Nanobody mutations against a bacterial metallo-beta-lactamase domain-containing protein

How does a nanobody grip a surface where carboxylates sit right beside small nonpolar side chains? Acidic groups are costly to take out of water unless they get a polar partner, while nonpolar patches need a close fit. That was the problem at this site on a bacterial metallo-beta-lactamase domain-containing protein.

Target sequence (possibly a single domain): MLKVPHHGSSNNLEVDFFERITADHYVFSGDGEHGNPERESLEMLFKARGKAKFQIHLTYPIDEIDVARAADWKKEQVKEQKRKAAGSKKAPRPNWSPANQSLAAFFNAQKLAGGQKICISDPAKPHVIDLLDPLGY

Starting nanobody: QVQLQESGGGLVQPGGSLRLSCAASGFMTMKLRKRWYRQAPGEEREFVAFIYKMDLGNNYADSVKGRFTISRDNGKNTLYLQMNSLKPEDTAVYFCVARWKMKKGSWGQGTQVTVSS

Modelled complex:
């Protein structure tokens, strides 16, 4: 079981990471408050592993993650707009669009290969991550 | 440890309104992630509403969007659910849940809402 780092924002480096370090279970423990997990990191995981067998575990309900990610996205966009107004040559990020930026839309669009599974925490149901509580996860 | 107490349930006619409250007390109550669930007889618990920090974002089940509003009181560790345009299918026991990070959440005892003519 691999706990995926929160700060993996570099695209090419993230693909190399997943290619070199493989696991049967990937745990994404980000709650969205700082924008993590990033959709790009999940895209790189699927690109690196292809049709291999693995499971993804989100430790928060996906709606909680995406609401927090959207709030962070808007906050960062405002900062980028201010930098542009002050002379930055970088374009601000686009408006948050659930279809283009949400993890929920990304996972709904995935066509999982045999042996692949996406496990999302639900406070009302048992989850494999709940069995890790005694171990301090 | 967090203690949760729901209140505000009752019997109401279709089209009516109710306001549910969930009082939270205990350790780090202001930092807890809070949400509402409900359970109709013979059904599994279903998600109703979630609030992410005060004005930063909310989420609702499709079945209640536009009719229910989740909110919280700045000074009183209280979570609210304003329920308008109530329908018979909203009849359920309503629970609030509070969770800090990945820890299994604390549940209240629930409050009964019955929508019947």
């Amino acid at each position: 079981m691999l706990k995926v780092p929160h700060h993996g924002s570099s695209n090419n480096l993230e693909v190399d990471f997943f290619e070199r370090i493989t696991a049967d279970h990937y745990v994404f423990s980000g709650d969205g408050e700082h924008g993590n997990p990033e959709r790009e990191s999940l895209e790189m995981l699927f690109k690196a592993r292809g049709k291999a067998k693995f499971q993804i575990h989100l430790t928060y309900p996906i709606d909680e993650i995406d609401v927090a990610r959207a709030a962070d996205w808007k906050k960062e966009q405002v900062k980028e707009q201010k930098r542009k107004a002050a002379g930055s040559k970088k374009a601000p990020r686009p408006n948050w669009s659930p279809a283009n930026q949400s993890l929920a839309a990304f996972f709904n669009a995935q066509k999982l290969a045999g042996g692949q599974k996406i496990c999302i925490s639900d406070p009302a149901k048992p989850h494999v991550i709940d069995l890790l509580d005694p171990l301090g996860y | 440890q967090v203690q949760l107490q729901e209140s505000g349930g009752g019997l109401v006619q279709p089209g009516g309104s109710l306001r549910l409250s969930c009082a939270a007390s205990g350790f780090m109550t202001m930092k807890l992630r809070k949400r509402w669930y409900r359970q109709a007889p013979g059904e599994e618990r279903e998600f109703v509403a979630f609030i992410y920090k005060m004005d930063l974002g909310n989420n609702y089940a499709d079945s209640v969007k536009g009719r229910f509003t989740i909110s919280r009181d700045n000074g009183k560790n209280t979570l609210y659910l304003q329920m308008n345009s109530l329908k018979p299918e909203d009849t359920a026991v309503y629970f609030c849940v509070a969770r800090w990070k990945m820890k299994k959440g604390s549940w209240g005892q629930g409050t009964q809402v019955t929508v019947s003519s």

All structures and binding outcomes here were computed from modelled complexes, and none was measured. Numbering runs sequentially along each chain, without an antibody numbering scheme. Mutations are always in the binder, and each trial was compared with the reference, meaning the best design up to that point. The starting nanobody had no reliable modelled position on the target.

Trial 1. R33→Y in CDR1 and F50→Y in CDR2 were tried together, with no known contacts for either original residue. The predicted effect on affinity was detrimental, and both were dropped. The pose stayed uncertain, so neither the lost charge nor the added hydroxyls could be tied to the result.

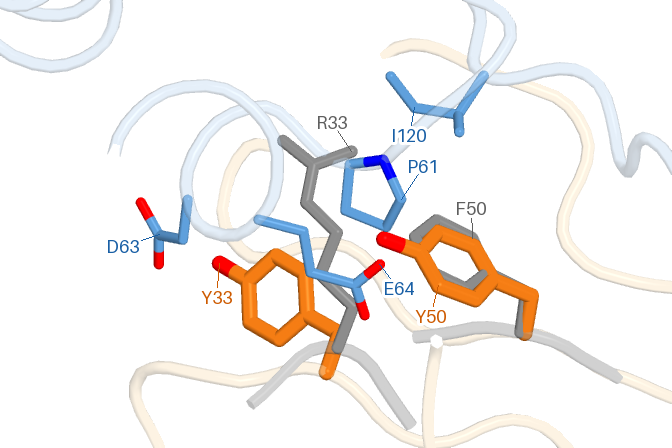
R33→Y and F50→Y near target P61, D63, E64 and I120, with the old binder laid onto the new pose (old side chains gray, new ones orange, target residues blue). In every panel, a dashed line is a polar contact in that particular model; the text goes by what most predictions agree on, which may be fewer bonds.

Trial 2. L56→M and G57→D changed adjacent CDR2 residues whose partners were also unknown. On this prediction, the pair would make binding weaker, so the start remained the reference. Replacing glycine restricts a loop, and aspartate may be unwelcome near an acidic surface, but there was no dependable pose to support either idea.

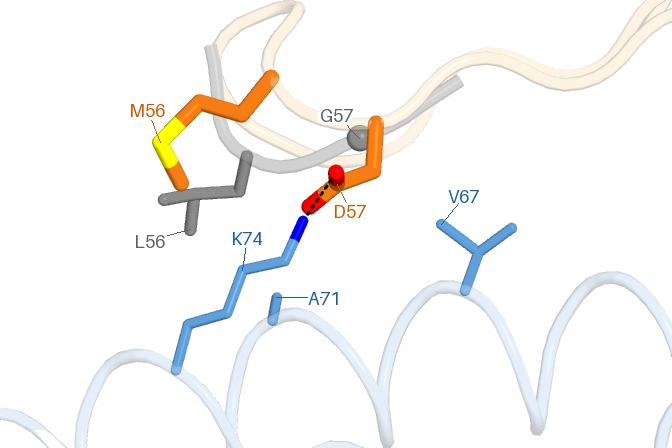
L56→M and G57→D with target V67, A71 and K74.

Trial 3. M54→K put a positive charge into CDR2 in place of a methionine with no assignable contacts. The predicted association was on par with the reference, and the mutation was not kept. The added charge did not settle the binder into a position.

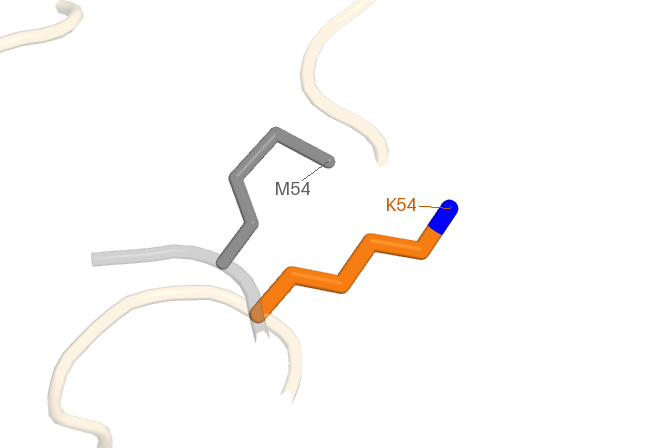
M54→K, with no target residue close enough to draw.

Trial 4. Y52→L in CDR2 was paired with K103→F in CDR3, again without a trustworthy picture of the old contacts. The computed effect on affinity was beneficial, and this became the reference. A credible pose appeared, with L52 against V67 and A68 on a target helix, while F103 had no consistent partner. Leucine plausibly suits that small nonpolar patch better than a bulky tyrosine, although the two mutations were not separated.

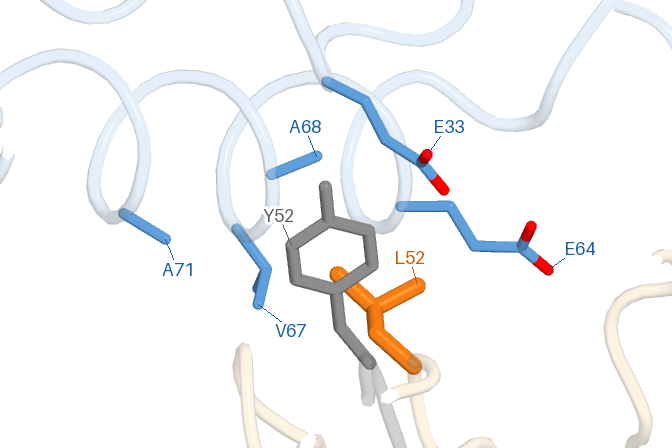
Y52→L with target E33, E64, V67, A68 and A71.

Trial 5. F50→L replaced the CDR2 ring that lay against target D63, E64 and V67. On this prediction, binding would be much weaker, and F50 stayed. The model could no longer place the binder reliably. Since leucine is also hydrophobic, the size and flat face of phenylalanine were probably what mattered along this helix.

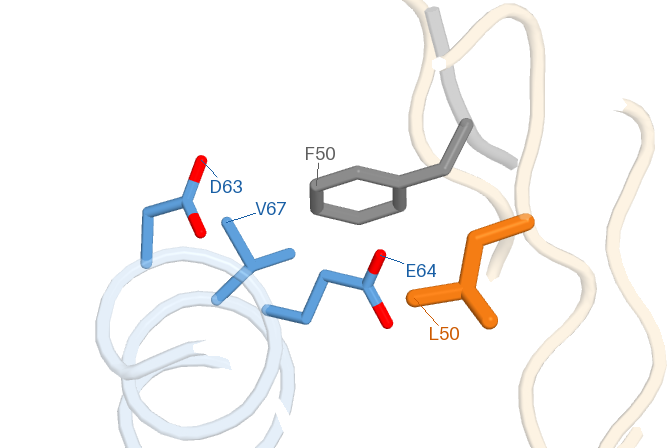
F50→L with target D63, E64 and V67.

Trial 6. F50→V changed the same ring, alongside R99→I in CDR3. R99 had hydrogen-bonded to the backbone of target D122 and rested on P123. For this variant, the modelled association was disfavored relative to the reference, which was retained. The pose became uncertain. Valine covers even less surface than leucine and isoleucine has no side-chain hydrogen bond donor, so either could have contributed.

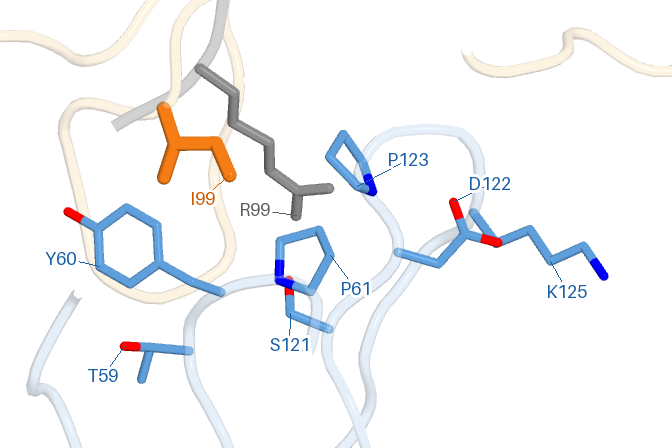
R99→I with target T59, Y60, P61, S121, D122, P123 and K125.

Trial 7. K53→Y and N59→R both fell in CDR2, where K53 formed a salt bridge with target E33 and N59 only grazed D63 and V67. The expected effect on affinity was strongly detrimental, and neither was kept. No reliable pose remained. Losing the salt bridge is a likely cause, though the long arginine may also have crowded the helix.

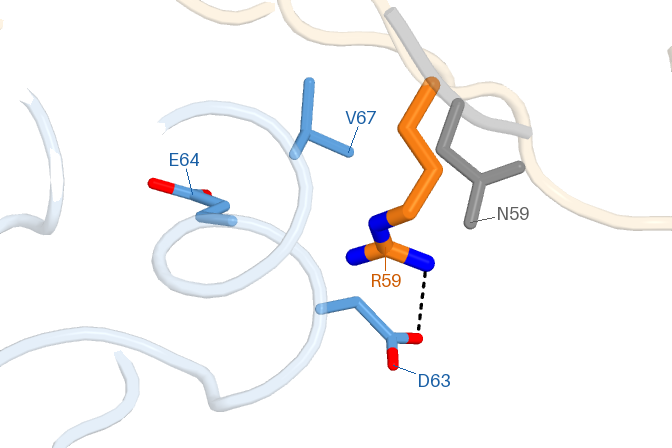
N59→R with target D63, E64 and V67.

Trial 8. R99→H and M102→L changed CDR3. R99 held the target's D122 backbone and P123, while M102 lay against T59, H127 and I129. On this prediction, the pair would make binding stronger, and it was carried forward. H99 packed against Y60 and P123 and hydrogen-bonded to S121, whereas L102 kept only T59. A compact polar ring seems well suited to the space between those target loops, but its contribution was not isolated.

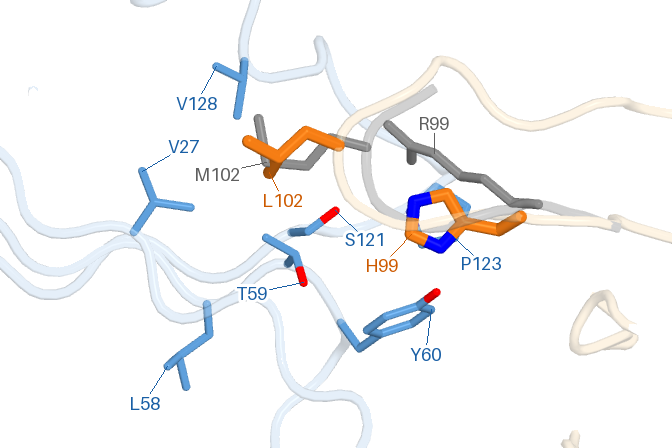
R99→H and M102→L with target V27, L58, T59, Y60, S121, P123 and V128.

Trial 9. N58→V altered a CDR2 residue that brushed target V67, and H99→E replaced the ring contacting Y60, S121 and P123. The predicted association was less favorable than the reference's, so both were discarded. V58 still just brushed V67, and E99 kept only a glancing contact with Y60. Binder R33 gained a salt bridge with target D31 and binder F103 reached I129, but these apparently did not offset the contacts lost at position 99.

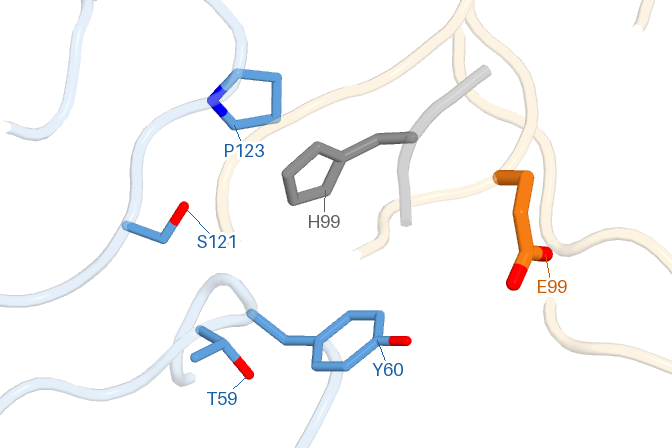
H99→E with target T59, Y60, S121 and P123.

Trial 10. R35→I in CDR1 came with F103→I in CDR3. R35 had packed against target E64 and P123 and formed a salt bridge with E64, while F103 skimmed H127. The predicted effect on affinity was severely detrimental, and the reference stood. The binder lost its defined position. Leaving E64 facing a hydrocarbon in place of a counter-charge is a plausible explanation, though the missing ring at 103 may have mattered too.

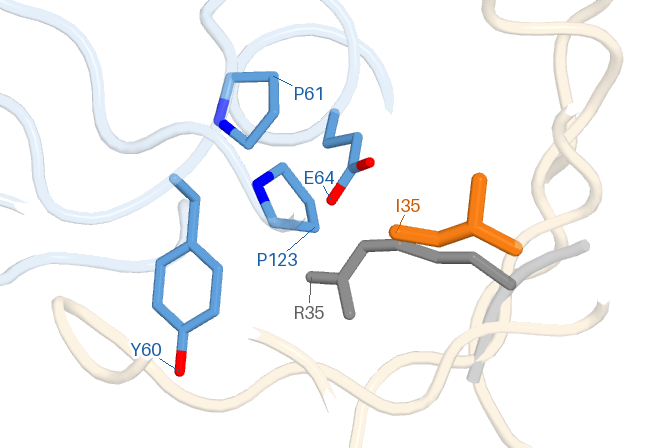
R35→I with target Y60, P61, E64 and P123.

Trial 11. W100→N replaced a large CDR3 side chain that made only marginal contact with target Y60. On this prediction, binding would be stronger, and the variant became the reference. N100 packed against Y60. In CDR1, R33 gained a salt bridge with target D31, and R35 added one with D63 plus packing on P61, while binder L102 left T59. The smaller residue may have let the binder settle differently against the acidic patch.

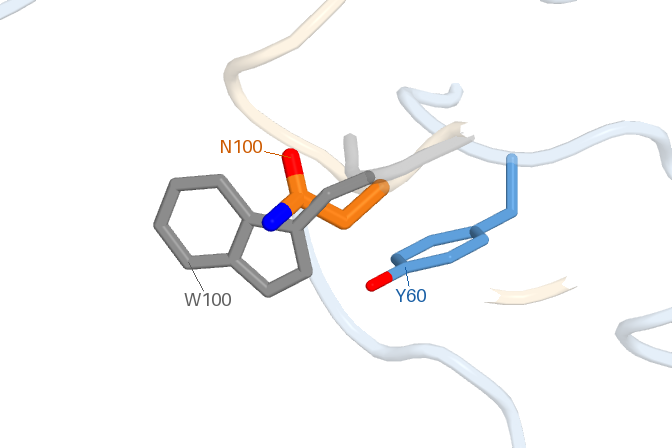
W100→N with target Y60.

Trial 12. K53→R and N59→D revisited the salt bridge to target E33 and the light contact with D63 and V67. The computed association was on par with the reference, so neither was adopted. R53 kept the bridge and also packed against E33, D59 grazed only V67, and binder L52 picked up E64. Together with trial 7, this suggests that position 53 needs a positive charge and that either basic residue can supply it.

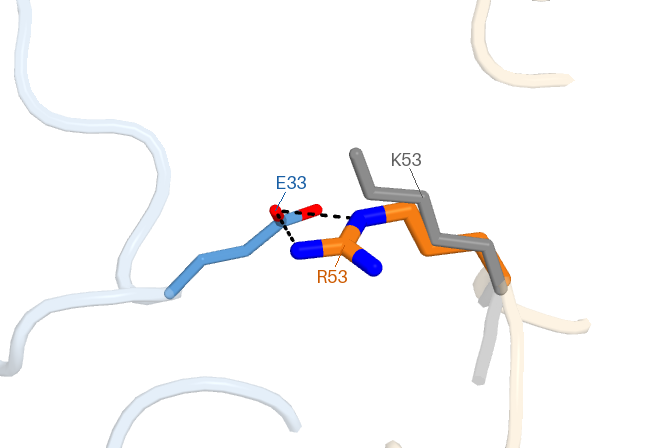
K53→R with target E33.

Trial 13. R35→N and N58→L were combined. R35 now bridged to target D63 and E64 and packed on P61 and E64, while N58 lightly touched V67. The modelled effect on affinity was detrimental, and both were dropped. N35 made just a hydrogen bond to E64, and L58 remained peripheral. Binder F103 gained T59, S121 and L132, but binder V97 lost P123 and N100 lost Y60. A short neutral amide was probably a poor substitute for arginine beside the carboxylates.

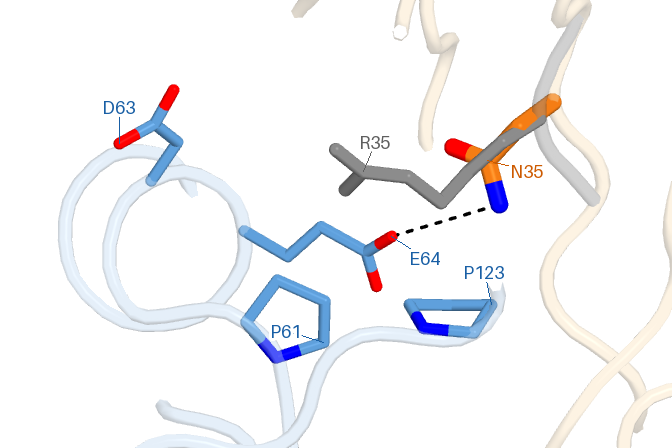
R35→N with target P61, D63, E64 and P123.

Trial 14. M54→K was tried on the current reference, in which M54 had no lasting target contact. On this prediction, binding would be about the same, and the reference was unchanged. K54 found no partner either. A positive charge evidently offers little without an acid within reach.

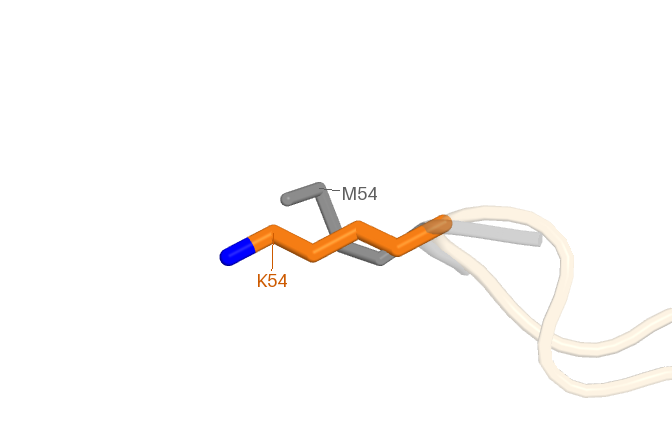
M54→K, with no target residue near enough to show.

Trial 15. N100→W restored tryptophan at the residue packing on target Y60, and L102→F enlarged a side chain that now touched target Y137. The predicted association was level with the reference, and the pair was not kept. W100 again only grazed Y60, and framework W107 lost target P123. F102 packed on T59 and made a backbone-to-backbone hydrogen bond with it, which may have offset the cost of reversing trial 11.

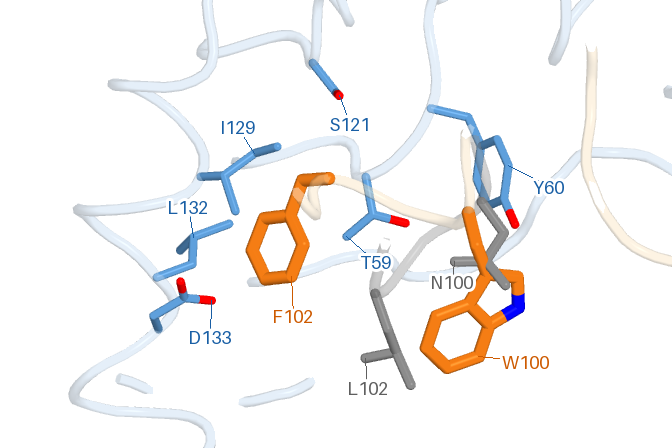
N100→W and L102→F with target T59, Y60, S121, I129, L132 and D133, the old binder laid onto the new pose.

Trial 16. L52→F and L102→F replaced leucines resting on target V67 and A68, and on Y137, respectively. The expected effect on affinity was strongly detrimental, so both leucines stayed. The pose was no longer dependable. F102 had been tolerated in trial 15, albeit alongside W100, so suspicion falls on F52. Like the original tyrosine, it may be too bulky for that patch of helix.

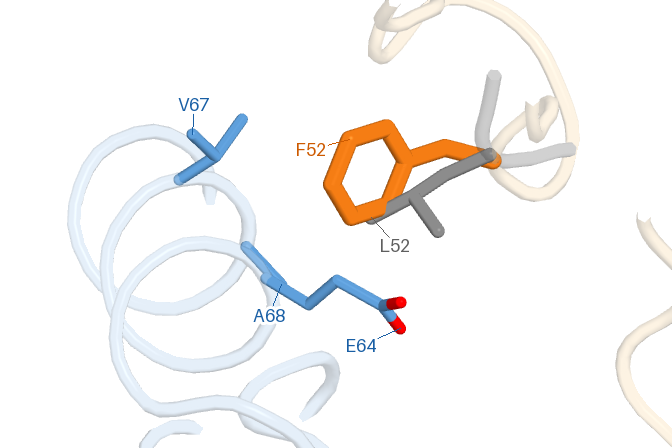
L52→F with target E64, V67 and A68.

Trial 17. M54→K was combined with G105→Y in CDR3, where neither old residue had a consistent target contact. On this prediction, the pair would make binding stronger, and both were kept. The pose shifted, with Y105 hydrogen-bonding to target S121 and packing on P123. Binder H99 gained hydrogen bonds to Y60 and the T59 backbone, framework Y37 traded its hydrogen bond to D122 for packing on P123, and R35 gave up P61 and its D63 bridge. K54 still had no partner and had been neutral alone, so the gain probably came from tyrosine supplying a ring and a hydroxyl where glycine offered neither.

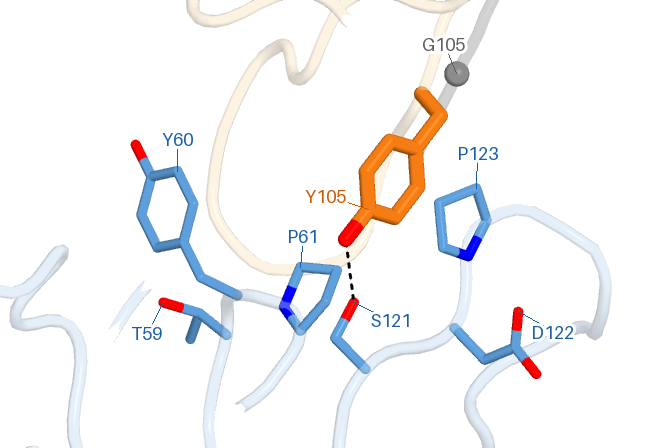
G105→Y with target T59, Y60, P61, S121, D122 and P123.

That last variant was the best overall, with a confidently modelled interface and far better predicted binding than the start. It carried Y52→L, M54→K, R99→H, W100→N, M102→L, K103→F and G105→Y.

Final nanobody: QVQLQESGGGLVQPGGSLRLSCAASGFMTMKLRKRWYRQAPGEEREFVAFILKKDLGNNYADSVKGRFTISRDNGKNTLYLQMNSLKPEDTAVYFCVAHNKLFKYSWGQGTQVTVSS

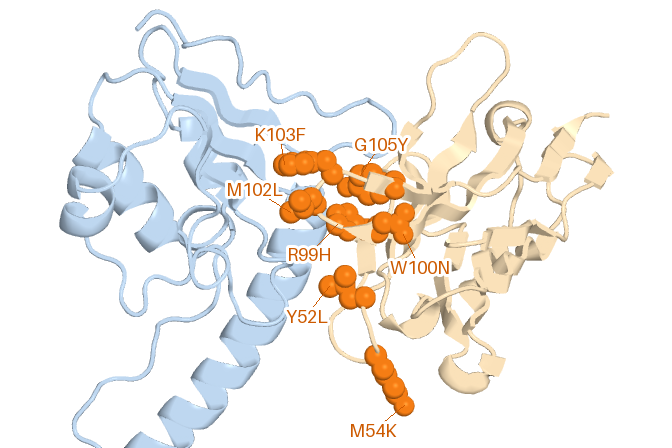
The final complex, with the target pale blue, the binder pale orange and side chains that differ from the start as orange spheres.

On this target, the predictions favor positive charges placed directly against the acids. In the final model, binder R33 formed salt bridges with target D31, E33 and E64, R35 paired with E64, and K53 paired with E33. Along the helix, they favor phenylalanine at binder position 50 against D63, E64 and V67, and leucine at 52 against V67 and A68, with L56 covering A71.

In CDR3, the models favor rings that can both pack and hydrogen-bond, namely H99 at target T59 and Y60 and Y105 at S121 and P123, with the smaller asparagine at 100. Binder F103 ended up against target V27, H57, T59, H127 and I129, and framework Y37 and W107 covered P123 and A124.

The predictions argue most directly against shrinking F50. On evidence from paired mutations, they also disfavor removing the charge at 35 or 53, an aromatic ring at 52, and glutamate or isoleucine at 99.